Student: The target is a DUF3301 domain-containing protein from Pseudomonadota.

Target sequence: MIDHFIFIMLLLSGFFYWYHGQKVKELAYKATREHCQAVQVQMLDEYVAGHSLWFKRDKYGKMQLRRTFTFEFASTGEQRYNGKIIMLGEQVESIVMEPYRVDWG

Starting minibinder: QPESEREAEDLFTLAFVAIDAVKNGEEEEFLRRIEEEGDPRIQRLGKIALAFARLHHAFFKALNQ

Tutor: The structures and effects we discuss come from computational prediction, so real binding may differ.

Student: Weaker or stronger: the binder with I19Q+I42V?

Tutor: Weaker, the predictions say. In the binder's first helix, I19 rests against target Y17, which polar Q19 only grazes. In the third helix, V42 still reaches target M63. Lost hydrophobic packing on Y17 may be the cost, but the changes come together.

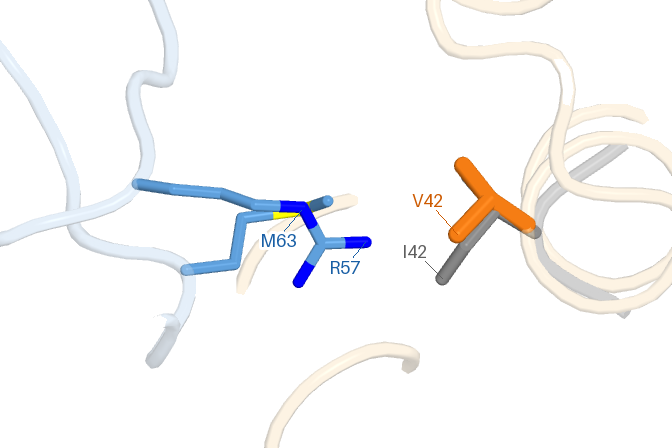
I42V beside target R57 and M63, with the old side chain gray, the new one orange and target residues blue. Throughout, dashed lines are the polar contacts of just the one model drawn; the description keeps to bonds found in a majority of the models.

Student: What is your best estimate of how H56Y affects binding?

Tutor: It weakens it greatly, by this estimate. H56, in the third helix, hydrogen-bonds to target S13 and the backbone of G14. With tyrosine, no reliable bound arrangement emerges. The larger ring probably cannot fit so close to the target helix.

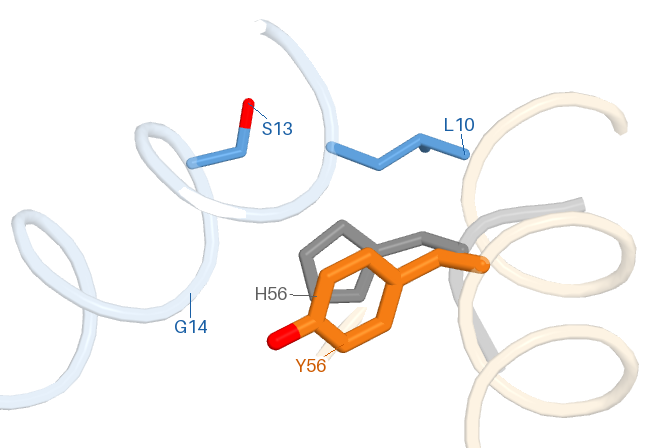
H56Y with target L10, S13 and G14.

Student: Should I prioritize F59M when choosing binders to make?

Tutor: No, predicted binding falls. Binder F59 lies against target F7, L10 and L11. Methionine finds no lasting contact, and neighboring binder F60 loses its packing too. This greasy patch seems to favor a broad, rigid ring.

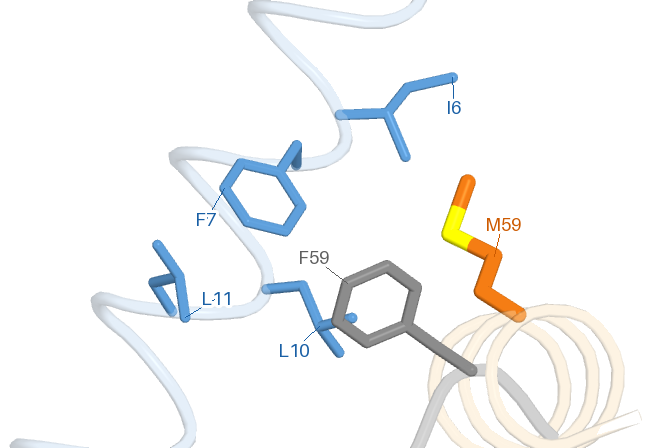
F59M with target I6, F7, L10 and L11.

Student: Weaker or stronger with I19T+E29N?

Tutor: Weaker, as modelled. T19 still meets target Y17, and N29, in the second helix, still meets target W54. Binder F30 leaves target F55 and binder F52 leaves target L10, but neither change is clearly responsible.

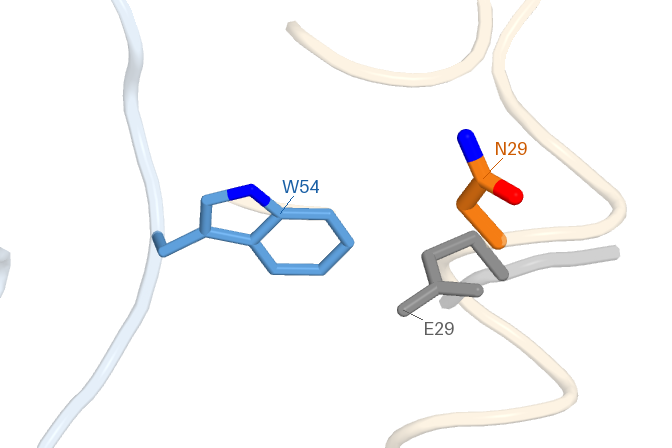
E29N with target W54.

Student: Does L14F+E37N strengthen, weaken or preserve binding?

Tutor: It roughly preserves it, by this estimate, though the template stays. F14 covers target F55 and M63 as leucine does. N37 gives up the packing on F55 and the salt bridge to target R57, but binder D10 now pairs with R57, perhaps compensating.

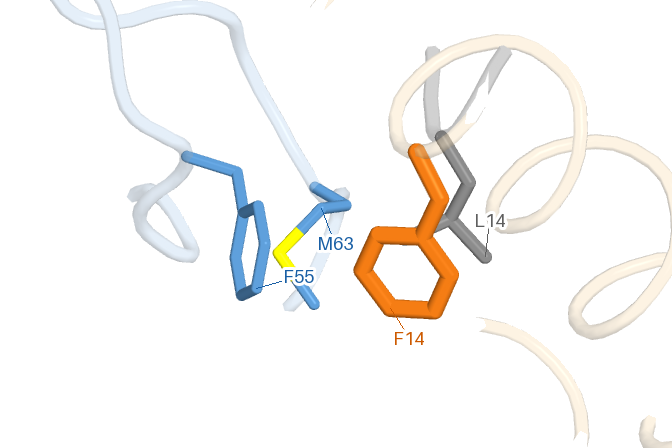
L14F with target F55 and M63.

Student: Does R33E deserve priority?

Tutor: No, binding is expected to fall. Binder R33 lies against target W54, while glutamate touches both W54 and F55. Arginine's positive charge may suit the tryptophan ring better, although contacts also shift along the binder's first helix.

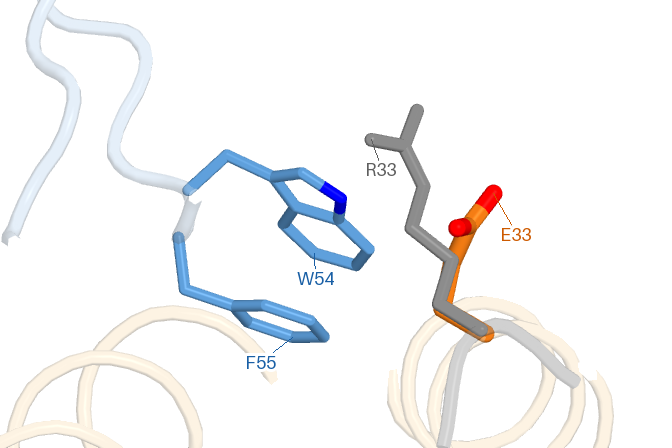
R33E with target W54 and F55.

Student: Is F59V weaker or stronger?

Tutor: Weaker, by prediction. Valine keeps target L10 but loses F7 and L11, and binder H56 loses its bond to target G14. Being hydrophobic is apparently not enough without the ring's reach.

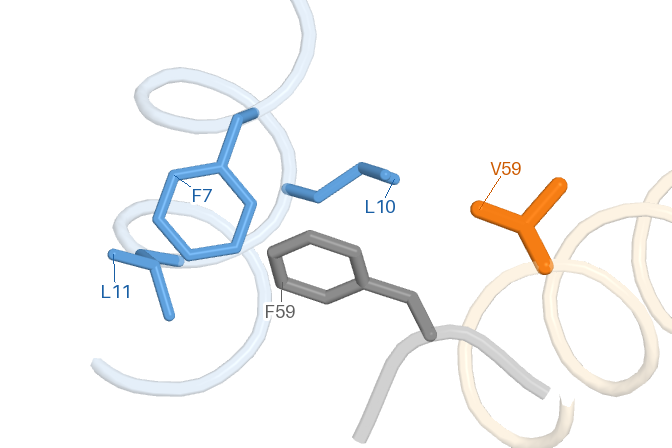
F59V with target F7, L10 and L11.

Student: What is your estimate for D20N+E26R?

Tutor: Computed binding is about the same, so the template stands. Like aspartate, N20 hydrogen-bonds to target Y17 and packs against Y17 and L53, suggesting the charge is dispensable. R26 settles on target W54, which glutamate hardly reaches, without a net gain.

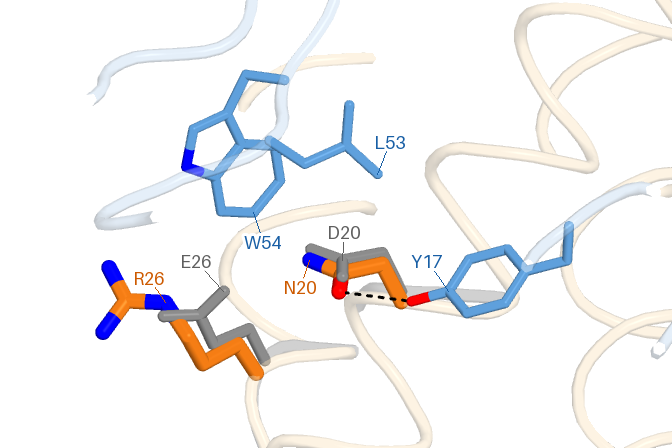
D20N+E26R with target Y17, L53 and W54.

Student: Should I prioritize R6K+L14R?

Tutor: No, modelled binding drops. K6 stays near the like charge of target R57 and loses arginine's hydrogen bond to the target G61 backbone. R14 still touches target F55 and M63, but brings a charge onto that nonpolar surface, also near R57. Either could hurt.

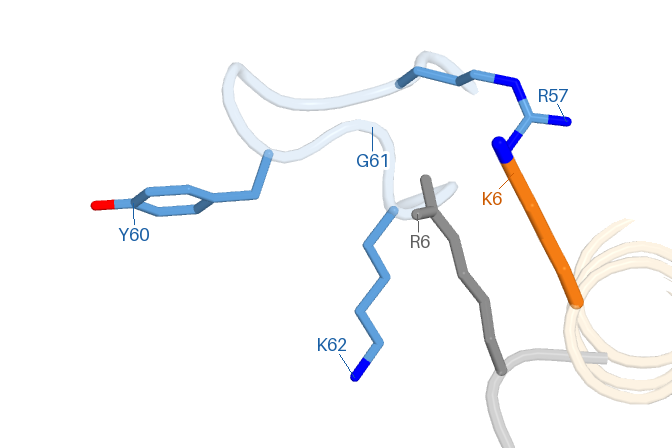
R6K with target R57, Y60, G61 and K62.

Student: Weaker or stronger: R6E+F52L?

Tutor: Far weaker, the predictions say. The complex becomes too uncertain to read contacts from. Glutamate might seem a good partner for target R57, but it replaces the arginine bonded to target G61, while leucine replaces a ring resting on target L10. I cannot separate their effects.

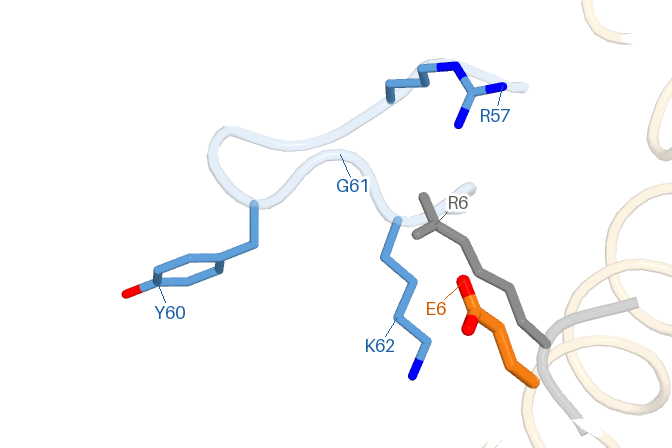
R6E with target R57, Y60, G61 and K62.

Student: How do you estimate I42K+F59T affects binding?

Tutor: It weakens it, by this estimate. K42 retains target M63 but puts positive charge near target R57, whose salt bridge switches from binder E37 to D10. T59 keeps target F7 and L10 but misses L11. Repulsion and thinner packing are both plausible costs.

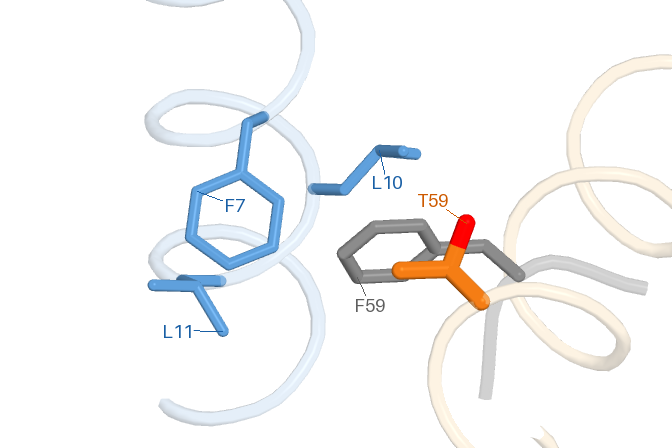
F59T with target F7, L10 and L11.

Student: Would you prioritize R41E+A51P?

Tutor: Yes, predicted binding rises greatly, and this becomes the template. Neither third-helix position has steady target contact, before or after. Elsewhere, binder D10 pairs with target R57, binder I34 gains target W54 and binder I42 gains target F55, while a few other contacts go. Proline might reshape the helix, or glutamate improve the charge balance, but the contacts do not settle it.

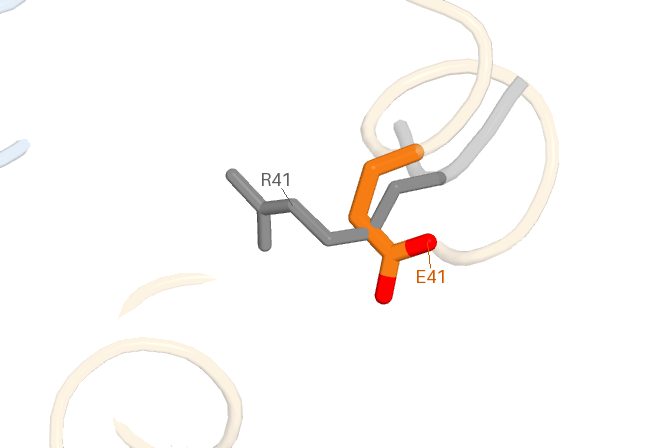
R41E, with the old binder laid onto the new pose and no target residue close enough to draw.

Student: Weaker or stronger with F16R+D20E?

Tutor: Weaker, as computed. Binder F16 packs against the target's own F16 and L65. Arginine trades target F16 for Y17 and L53, and approaches the positive target R67. The longer E20 keeps L53 but loses the hydrogen bond to Y17. Both changes could contribute.

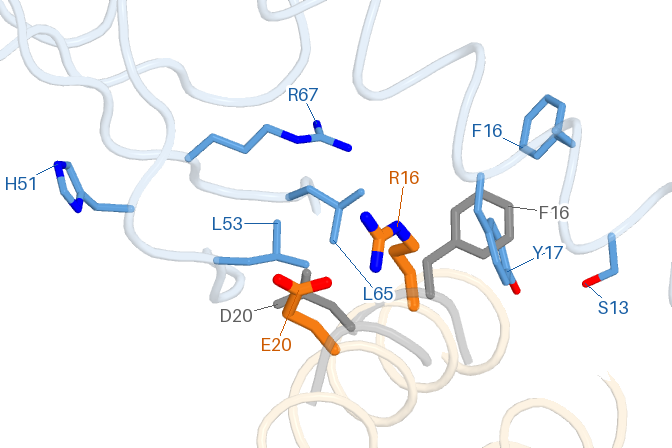
F16R+D20E with target F16, Y17, L53, L65 and R67 among the residues drawn.

Student: What is your best estimate for E37Q+F52K?

Tutor: Binding weakens, by this estimate. Q37 keeps glutamate's contact with target F55. Binder F52 covers target L10 and S13 in this template, whereas lysine holds neither, and binder L55 also leaves L10. That makes the lost ring the likelier cause.

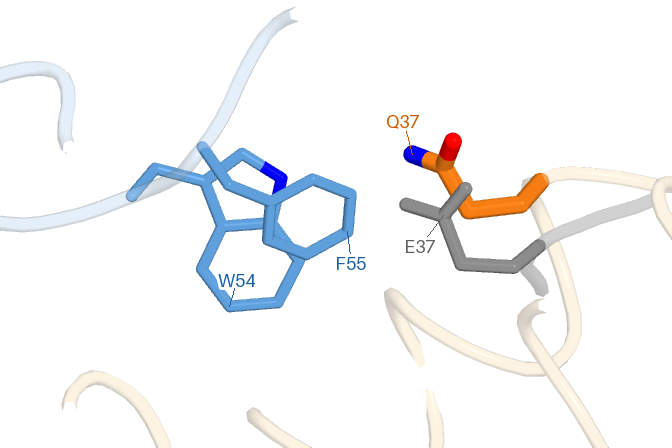
E37Q with target W54 and F55.

Student: Should R33V+F52V be a priority?

Tutor: No, expected binding falls sharply. V33 touches target F55 instead of W54, and binder I34 loses W54 as well. V52 no longer holds target L10 or S13. Valine is probably too short at one or both sites.

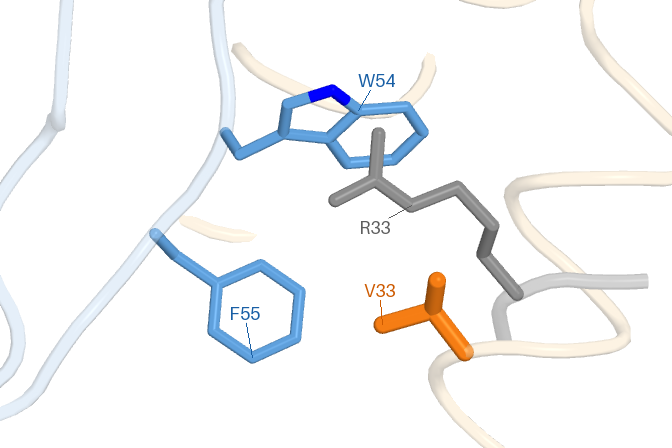
R33V with target W54 and F55.

Student: Weaker or stronger: the binder with F16L?

Tutor: Stronger, by prediction, so it joins the template. Leucine keeps target F16 and L65 and adds Y17. Binder F12 gains target S13 and F16, and binder F52 gains target M9. A smaller hydrophobic side chain may let the helices nestle closer.

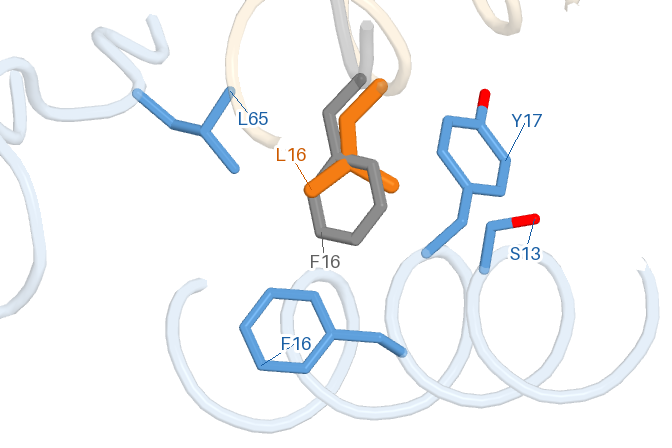
F16L with target S13, F16, Y17 and L65.

Student: Does I42V alone strengthen, weaken or preserve binding?

Tutor: It essentially preserves it, by this estimate, and the template keeps isoleucine. Valine holds target F55 but loses M63, apparently at little cost. This hints that I19Q is the problem in the first round, though the template differs there.

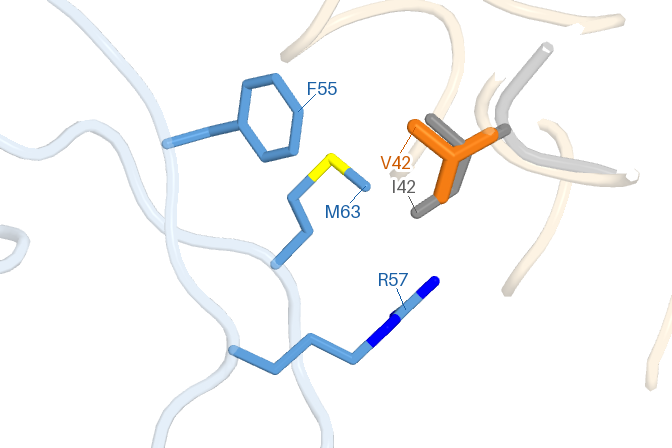
I42V with target F55, R57 and M63.

Student: Which design comes out best overall?

Tutor: The one carrying F16L+R41E+A51P. It is predicted to bind far better than the start, with a confidently modelled interface.

Final sequence: QPESEREAEDLFTLALVAIDAVKNGEEEEFLRRIEEEGDPEIQRLGKIALPFARLHHAFFKALNQ

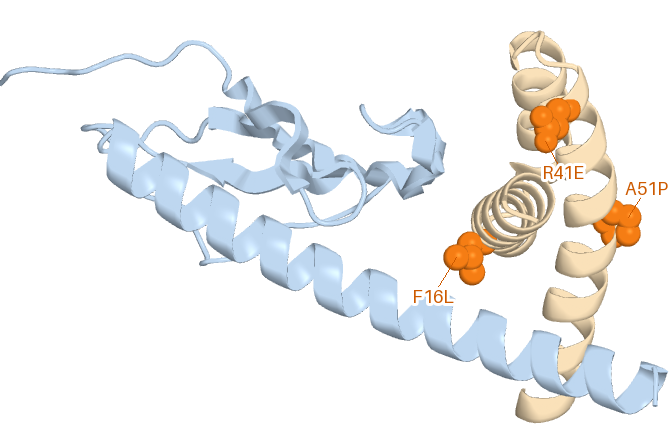
The final complex, with the target pale blue, the binder pale orange and side chains that differ from the start as orange spheres.

Student: So what does this target want from a binder?

Tutor: The predictions favor broad hydrophobic coverage with a few well-placed polar groups. Against the target helix from F7 to G14, they favor phenylalanine at binder positions 52, 59 and 60, with histidine at 56 for hydrogen bonds. The evidence is clearest for 56 and 59, since 52 changes only in pairs and 60 is untested.

Around target F16, Y17 and L65, they favor leucine at binder position 16, probably isoleucine at 19, and a short hydrogen-bonding residue, aspartate or asparagine, at 20. On the target strands, W54, F55 and M63 suit binder R33 and nonpolar residues at 14, 34 and 42, while binder D10 supplies a counter-charge for target R57. Binder E41 and P51 are favored as a pair, despite lacking steady target contact.

The predictions discourage tyrosine at binder position 56, glutamate at 33 and smaller side chains at 59. Less certainly, because the changes are paired, they also discourage removing the ring at 52 or adding positive charge near target R57 or R67.